User: What chemical problem does this site on the BIG2 domain-containing protein from Pyramidobacter pose for a nanobody?

Target: MVNLEITREGYEGIPAMAETLTEDDLRQVARGHDVQLIPHLVAAVKKAQEGIVVTGVTVTDENGNTVSGTLTLKVGDEVTLTGKHEPAESTAATGWTNSGPTYAAMMVNPDDTRVITVKALAAGSTNLACTSGAGSATIAVTVQ

Starting nanobody: EVQLVESGGGLVQAGGSLRLSCVASGIDISVNSIAWYRQPPGNERDWVATIFDTSIYYADSVKGRFTVSRDNAKNTLYLQMNSLEPEDTATYYCWDQNHQIWGQGTLVTVSS

In silico complex, binder last:
């Protein structure tokens, strides 16, 4: 954890240091220091986060419960799923695909592409795949 | 073989109205998710509205002015645009999220 004294005269060095700091470290620094430097710290954190490699994706339901592997629905059921990349600090884009839209359709939330609403349409199976960087998770949806 | 074809774009004065159509083939729009997007000149595509099953969702910028409707017999989605403003000038697209298919777009120009 880095504890820096930031003044107007010293703030030009913060972007270089921020490349090695976590977001929590930067928040600790910002709490005690000149708020005019917060945009520079945020930009440095975003730049550092661009290099964070996604190692996996987990899928949760609207209650936060993990959905892994399979999901069984009845025709007419509607559920909300969220794909979350690991580590959370990555800025990698998240997307969803659907191999069998005849059986279940998805609506991607236009304000948050990690979130989908799924409607079960007809008996059968489809795969919903969430991808982010090199990470992925596939949910096999079986509709009864 | 899924295809979406938009029509109904044109030039209209501010405060005017237009109705756009999106004719689908190869899918049944009554049970699918279709969205309207628009791309203002020189800008990225912006979400406008989505119909999903029986629910219709709107971007805040168009609520109360734009209405989505569907004619299942014609497999056609409509966008009724009222109270048009110059900021509504864009190419309007329909988008099938599940098949990842865009239409060709239809240009709407709103003059002041």
């Amino acid at each position: 954890m880095v504890n820096l004294e930031i003044t107007r005269e010293g703030y030009e060095g913060i972007p270089a240091m921020a490349e090695t700091l976590t977001e929590d470290d930067l928040r600790q620094v910002a709490r005690g220091h000149d708020v005019q430097l917060i945009p520079h710290l945020v930009a440095a954190v975003k730049k550092a986060q661009e290099g964070i490699v996604v190692t996996g994706v987990t899928v949760t339901d609207e209650n936060g419960n993990t959905v892994s592997g399979t999901l069984t629905l009845k025709v007419g059921d509607e559920v909300t799923l969220t794909g979350k990349h690991e580590p959370a600090e990555s800025t990698a884009a998240t997307g969803w695909t659907n191999s069998g839209p005849t059986y279940a359709a998805m609506m991607v939330n236009p304000d948050d592409t990690r979130v989908i609403t799924v409607k079960a349409l007809a008996a059968g199976s489809t795969n919903l795949a969430c991808t982010s960087g090199a990470g992925s998770a596939t949910i096999a949806v079986t509709v009864q | 073989e899924v295809q979406l074809v938009e029509s109904g774009g044109g030039l209209v004065q501010a405060g005017g109205s237009l109705r756009l159509s999106c004719v689908a083939s190869g899918i049944d729009i009554s049970v699918n998710s279709i969205a309207w997007y628009r791309q203002p000149p020189g800008n990225e595509r912006d979400w406008v509205a989505t119909i999903f099953d029986t629910s219709i969702y709107y971007a805040d910028s168009v609520k109360g002015r734009f209405t989505v409707s569907r004619d299942n017999a014609k497999n056609t989605l409509y966008l009724q645009m009222n109270s048009l403003e110059p900021e509504d000038t864009a190419t309007y697209y329909c988008w099938d999220q599940n098949h990842q298919i865009w239409g060709q777009g239809t240009l709407v120009t709103v003059s002041s």

Model: The site is a stretch of strands and loops where greasy methionine, proline and leucine side chains lie among backbone polar groups and a lysine. A binder has to cover the greasy parts while giving any polar atoms it buries a partner. All structures and outcomes here are computed predictions, not measurements. Residues are numbered sequentially along each chain, not by an antibody scheme.

User: What's the verdict on Tyr57Phe + Asn98Val in the binder?

Model: Very unfavourable, with far weaker predicted binding than the starting design. Binder Tyr57 in CDR2 rests on target Met107, while binder Asn98 in CDR3 hydrogen-bonds to the target's own Asn98 and Met106 backbone. The mutant has no reliable placement. Valine cannot make side-chain hydrogen bonds, a possible cause, but this pair alone cannot assign blame.

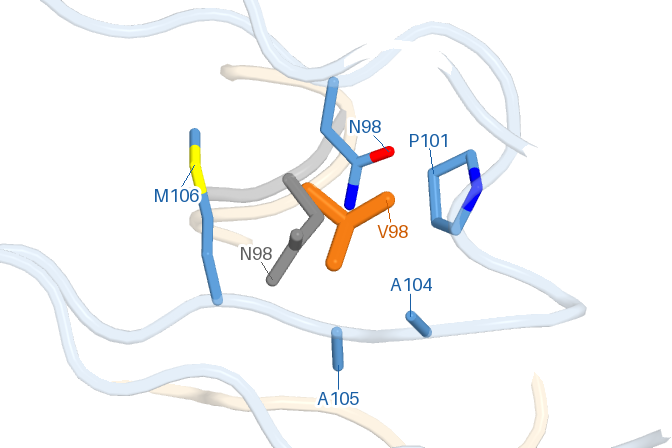
Binder Asn98Val overlaid on the earlier pose near target Asn98, Pro101 and Met106, with the old side chain gray, the new one orange and target residues blue. In every panel, a dashed line is a polar contact in that particular model; only those that persist from model to model count as bonds in the text.

User: Does Thr50Pro weaken or strengthen binding?

Model: It weakens predicted binding greatly. Binder Thr50 in CDR2 lies against target Met107, and with proline no dependable pose emerges. Proline lacks a backbone NH and restricts the chain, so it may distort this strand.

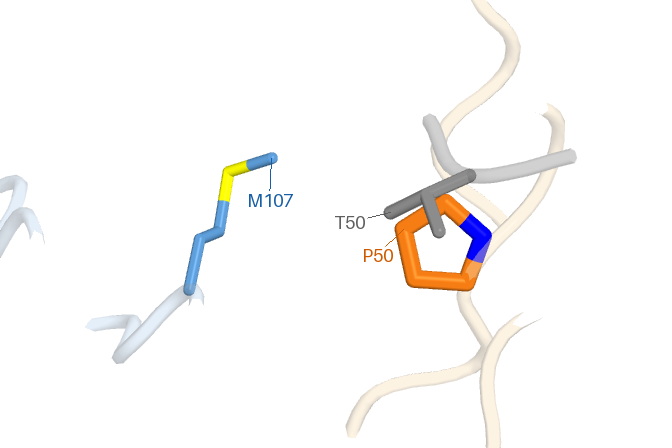
Binder Thr50Pro beside target Met107.

User: With Val31Arg + Thr50Asp, is binding tightened or loosened?

Model: Loosened a great deal, by the look of the prediction. In CDR1, binder Val31 sits against target Leu121, whereas arginine only grazes it, Pro101 and Ala105. Binder Asp50 still meets target Met107, and binder Gln97 now does too. Both mutations put charge beside nonpolar surface, so either could be costly.

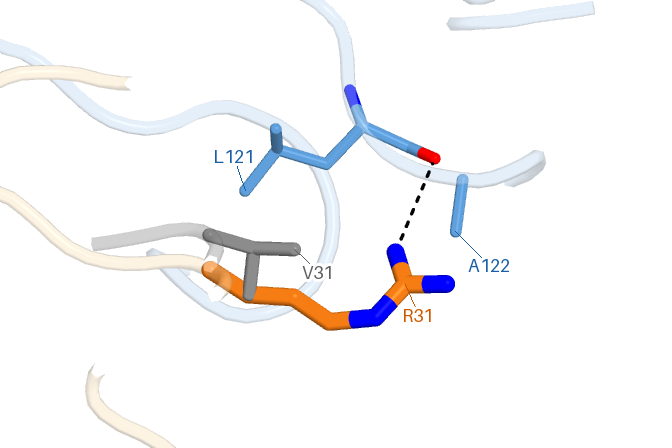
Binder Val31Arg near target Leu121 and Ala122.

User: How should Tyr57Phe alone rank against the best design so far?

Model: About level in predicted binding, so the starting design stays. Either ring leans on target Met107, which suggests the hydroxyl contributes little. It also points to Asn98Val as the likelier culprit in the first mutant.

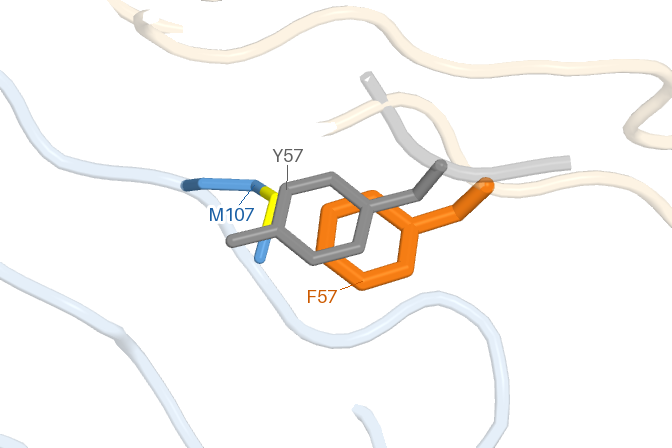
Binder Tyr57Phe beside target Met107.

User: How does Phe52Tyr + Gln100Phe look for binding?

Model: Poor; predicted binding deteriorates sharply. Binder Phe52 in CDR2 nestles among target Ala105, Met106, Met107, Thr117 and Lys119, while binder Gln100 in CDR3 just brushes target Trp96. The mutant finds no convincing pose. An added hydroxyl might crowd the Phe52 site, though the new CDR3 ring could also be responsible.

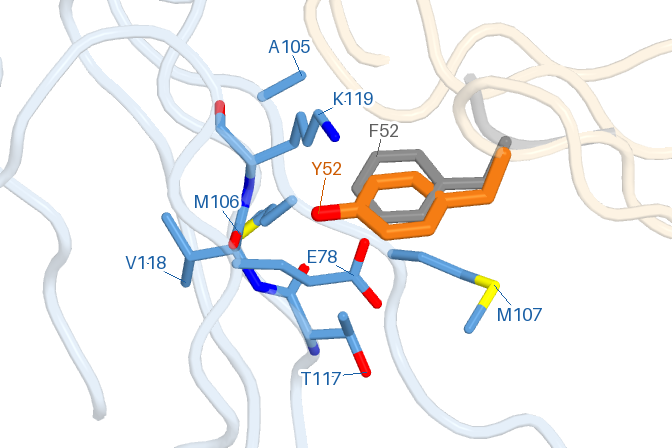
Binder Phe52Tyr overlaid on the earlier pose, near target Ala105, Met107, Thr117 and Lys119.

User: Should the Phe52Arg mutant bind worse than the best design so far?

Model: Yes, it is predicted to be far worse, and it has no trustworthy placement. Arginine replaces a flat, nonpolar ring with a flexible cation, which probably suits neither target Met107 nor the positively charged Lys119.

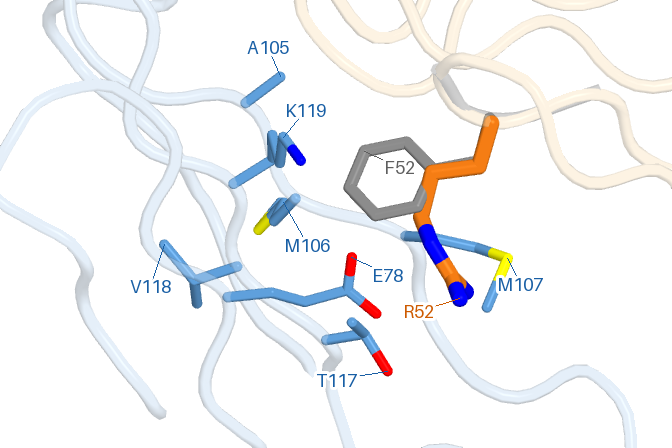
Binder Phe52Arg overlaid on the earlier pose, near target Met107, Thr117 and Lys119.

User: What's the verdict on Phe52Leu + Gln97Trp?

Model: Unfavourable, with much weaker binding expected and no settled pose. Leucine stays greasy but offers the target's Met107 patch less surface than a ring. Tryptophan replaces the CDR3 amide of binder Gln97, which hydrogen-bonds to the backbone of target Val108. Either loss could matter.

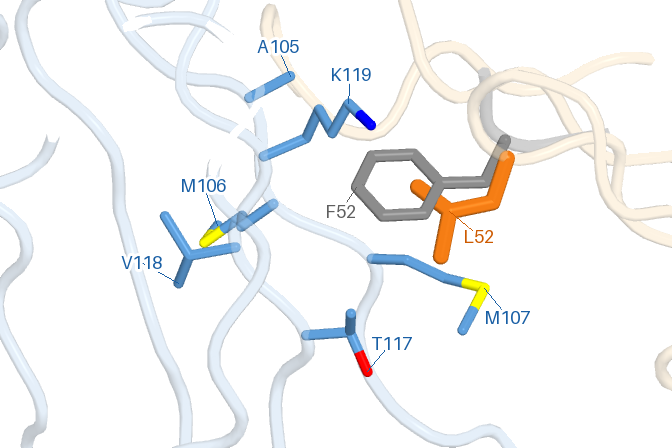
Binder Phe52Leu overlaid on the earlier pose, near target Ala105, Met107 and Lys119.

User: Does Asn32Asp weaken or strengthen binding?

Model: It strengthens predicted binding, and this mutant becomes the best design so far. Binder Asn32 in CDR1 only skims target Ala105, and aspartate makes no lasting target contact. Elsewhere, binder Gln97 gains packing against target Met107. The effect may be indirect; the contacts don't really explain it.

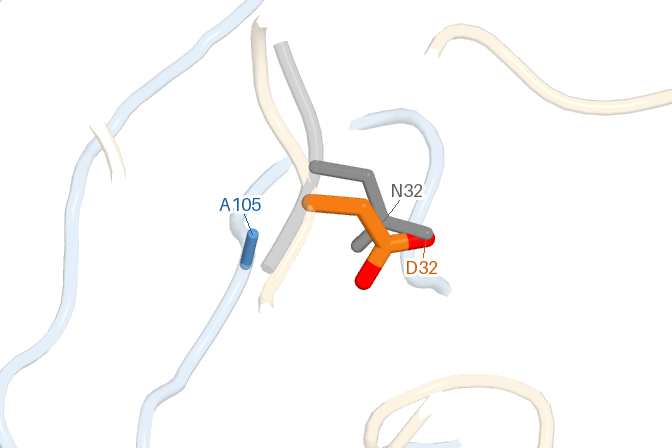
Binder Asn32Asp near target Ala105.

User: With Tyr57Phe + His99Ile added to that, is binding tightened or loosened?

Model: Much loosened, according to the prediction. Binder Phe57 keeps the contact with target Met107. Binder His99 in CDR3 lies on target Pro101, but isoleucine merely brushes target Asn98. Binder residues 98 and 100 gain hydrogen bonds, while binder Val31 leaves target Leu121 and binder Ser33 leaves Met107. Since Tyr57Phe was neutral in the starting design, His99Ile is the likelier cause.

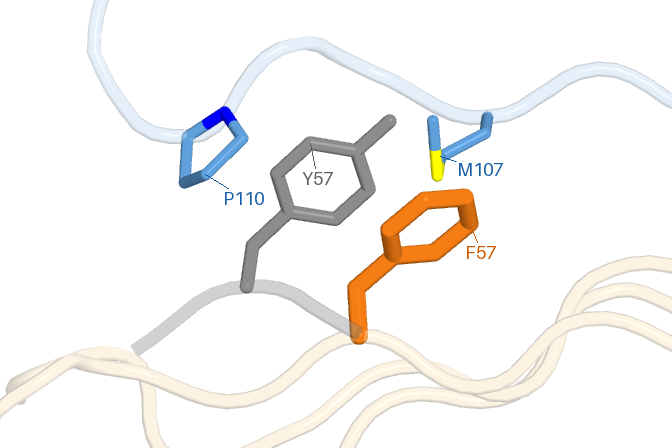
Binder Tyr57Phe near target Met107 and Pro110.

User: How should Tyr57Arg + Asn98Asp rank against the best design so far?

Model: Above it in predicted binding, so both mutations carry forward. Binder Arg57 still lies against target Met107, presumably through its hydrocarbon stem. Binder Asp98 gives up target Ala105 and Met106 but keeps Pro101 and the hydrogen bond to target Asn98, adding a backbone-to-backbone bond with that residue.

The pose shifts too. Binder Val31 moves from target Leu121 to Pro101, and binder Ser33 trades packing on target Met107 for a hydrogen bond to the Met106 backbone. Binder Asp53 packs against target Lys119 and is no longer near the like charge of target Glu78. The new fit may explain the gain, but neither mutation can be credited alone.

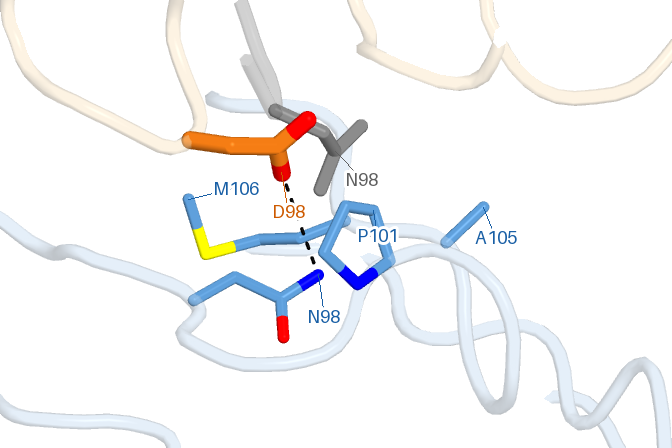
Binder Asn98Asp near target Asn98, Pro101, Ala105 and Met106.

User: How does Arg57Leu + Gln100Asn look?

Model: Promising: predicted binding improves, making this the best design so far. Leucine keeps the contact with target Met107, a natural nonpolar match. Binder Gln100 hydrogen-bonds to the target's Trp96 backbone and packs against Thr97, whereas the shorter asparagine only grazes them and Gly95. Those losses don't explain an improvement, and the two mutations' effects can't be separated.

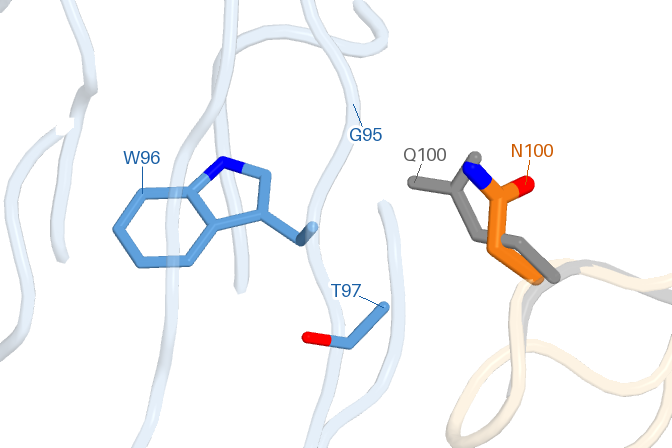
Binder Gln100Asn near target Gly95, Trp96 and Thr97.

User: Should Gln97Asn bind worse than that design?

Model: Yes, far worse in the prediction. Binder Gln97 packs against target Val108 and hydrogen-bonds to its backbone. Asparagine keeps both interactions, adding a bond to the target's Met106 backbone and contact with Met107. The contacts therefore don't account for the drop, though a shorter side chain might reach these partners only with strain.

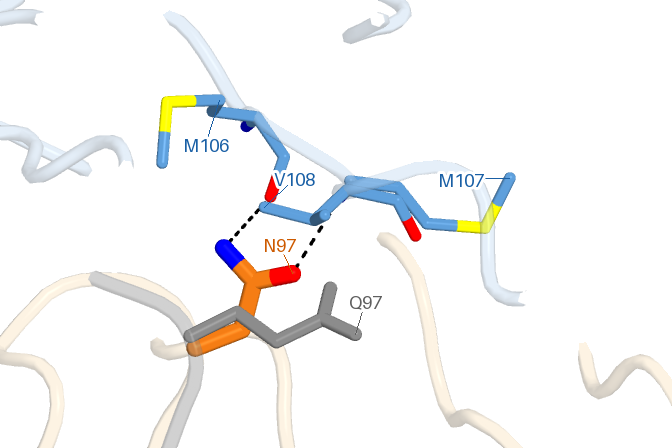
Binder Gln97Asn beside target Met106, Met107 and Val108.

User: What's the verdict on Phe52Ile?

Model: Strongly unfavourable, with weaker predicted binding and no credible pose. Isoleucine is nonpolar, but its branched shape probably cannot span target Ala105, Met107 and Lys119 as the ring does. Greasiness alone seems insufficient here.

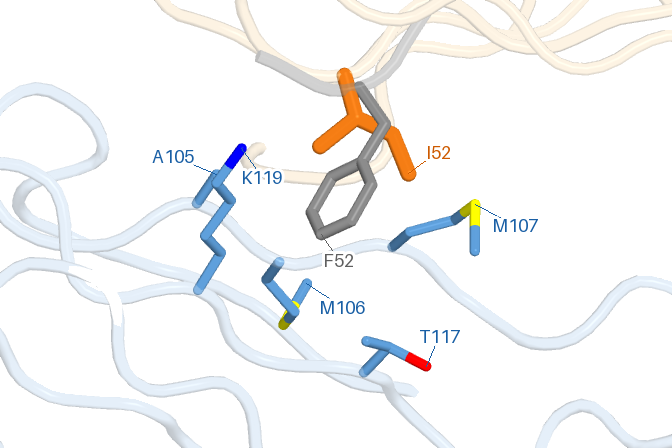
Binder Phe52Ile overlaid on the earlier pose, near target Ala105, Met107, Thr117 and Lys119.

User: Does Asp32Leu + Ser33Arg weaken or strengthen binding?

Model: It is expected to weaken binding severely. In CDR1, binder Asp32 now lightly touches target Pro101, and binder Ser33 hydrogen-bonds to the target's Met106 backbone. The mutant cannot be placed with confidence. Arginine may be too large for serine's spot, though replacing the aspartate may also hurt.

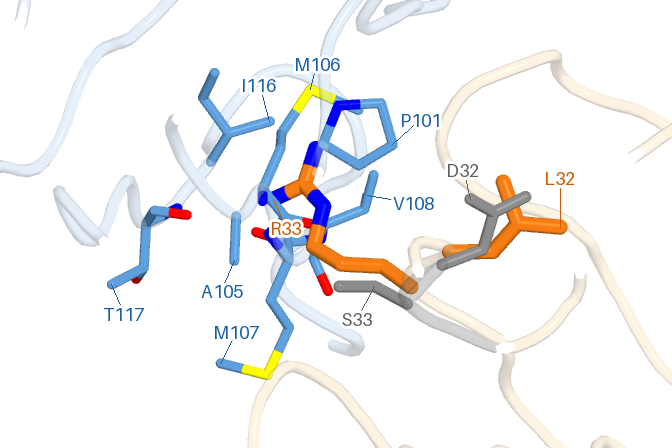
Binder Asp32Leu + Ser33Arg overlaid on the earlier pose, near target Pro101, Met106 and Met107.

User: With Gln97Ile + His99Thr, is binding tightened or loosened?

Model: Greatly loosened, as modelled, and the pose becomes uncertain. Isoleucine's side chain cannot reproduce the hydrogen bond from binder Gln97 to the target's Val108 backbone. Binder His99 hardly meets target Thr97 in the current pose, so position 97 is the more obvious suspect, though histidine may help shape the loop.

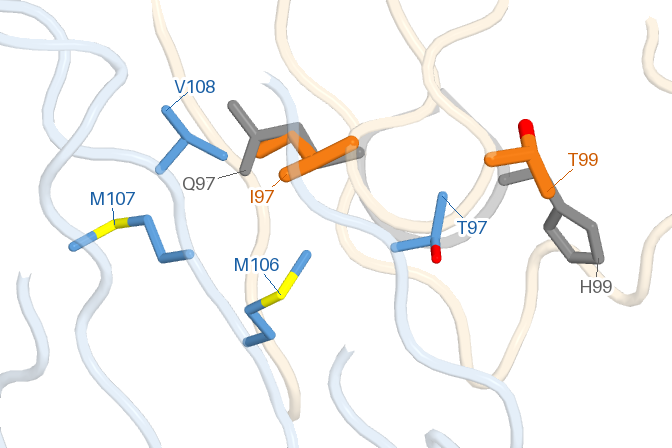
Binder Gln97Ile + His99Thr overlaid on the earlier pose, near target Thr97, Met107 and Val108.

User: How should Val31Ile + Ser33Val rank against the best design so far?

Model: Far below it in predicted binding. Binder residue 31 moves from target Pro101 to Thr102, and residue 33 swaps its bond to the target's Met106 backbone for packing against Met107. Binder Gln97 picks up a bond to that backbone, but binder Asp98 loses both hydrogen bonds to target Asn98, and binder Trp95 leaves target Val108. Extra bulk in CDR1 may be unseating CDR3.

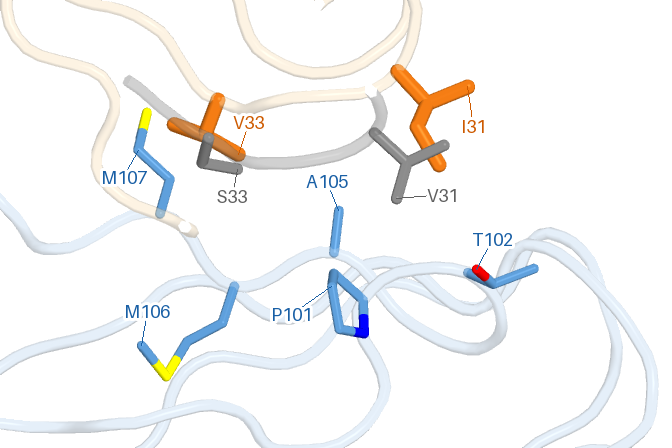
Binder Val31Ile + Ser33Val near target Pro101, Thr102, Met106 and Met107.

User: How does Asp32Tyr + Asp53Glu look?

Model: Poor; modelled binding falls steeply. Binder Tyr32 settles onto target Pro101, which aspartate only skims. In CDR2, binder Glu53 keeps the salt bridge to target Lys119 and the contact with Leu121, but both it and binder Phe52 stop packing against that lysine. The longer acid may disturb the fit, although the tyrosine could share the blame.

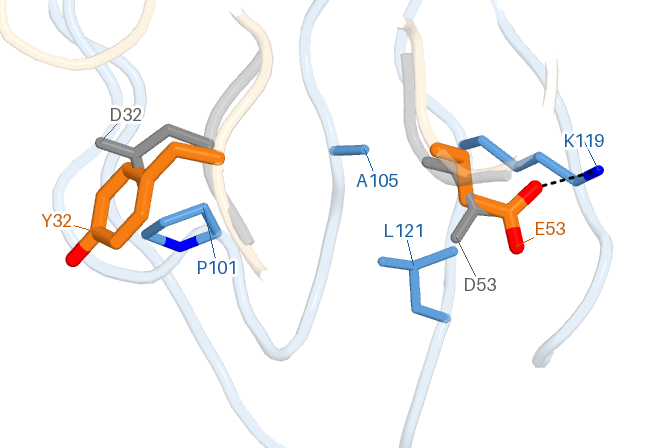
Binder Asp32Tyr + Asp53Glu near target Pro101, Ala105, Lys119 and Leu121.

User: Which design comes out best overall?

Model: The one carrying Asn32Asp + Tyr57Leu + Asn98Asp + Gln100Asn. It is predicted to bind far better than the start, with a confidently modelled interface.

Final nanobody: EVQLVESGGGLVQAGGSLRLSCVASGIDISVDSIAWYRQPPGNERDWVATIFDTSILYADSVKGRFTVSRDNAKNTLYLQMNSLEPEDTATYYCWDQDHNIWGQGTLVTVSS

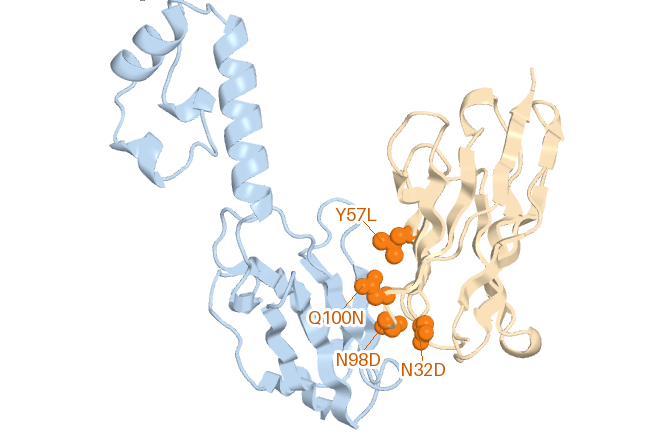
The final complex, with the target pale blue, the binder pale orange and side chains that differ from the start as orange spheres.

User: So what does this target want from a binder?

Model: The predictions favor nonpolar cover around target Met107. Binder Phe52 is central, with Thr50 and residue 57 alongside, Trp47 on target Pro110 and Trp95 on target Val108. Position 57 is the tolerant one, holding that methionine contact with ring or chain, and leucine features in the best design.

Around this core, they favor precisely sized polar groups: binder Ser33 and Gln97 for the target's Met106 and Val108 backbone, binder Asp98 for target Asn98, and binder Asp53 for target Lys119. They also favor a compact binder Val31 against target Pro101, and aspartate over asparagine at binder position 32, despite its scant contact.

The changes to avoid are replacing binder Phe52, shortening Gln97 and putting proline at 50. Charge at 31 or 50, bulk at 31 to 33, lengthening Asp53, nonpolar residues at 97 or 98 and replacing His99 also look risky, though that evidence comes from paired mutations. Extra contacts are not enough by themselves, since some mutants gain them and are still predicted to bind far worse.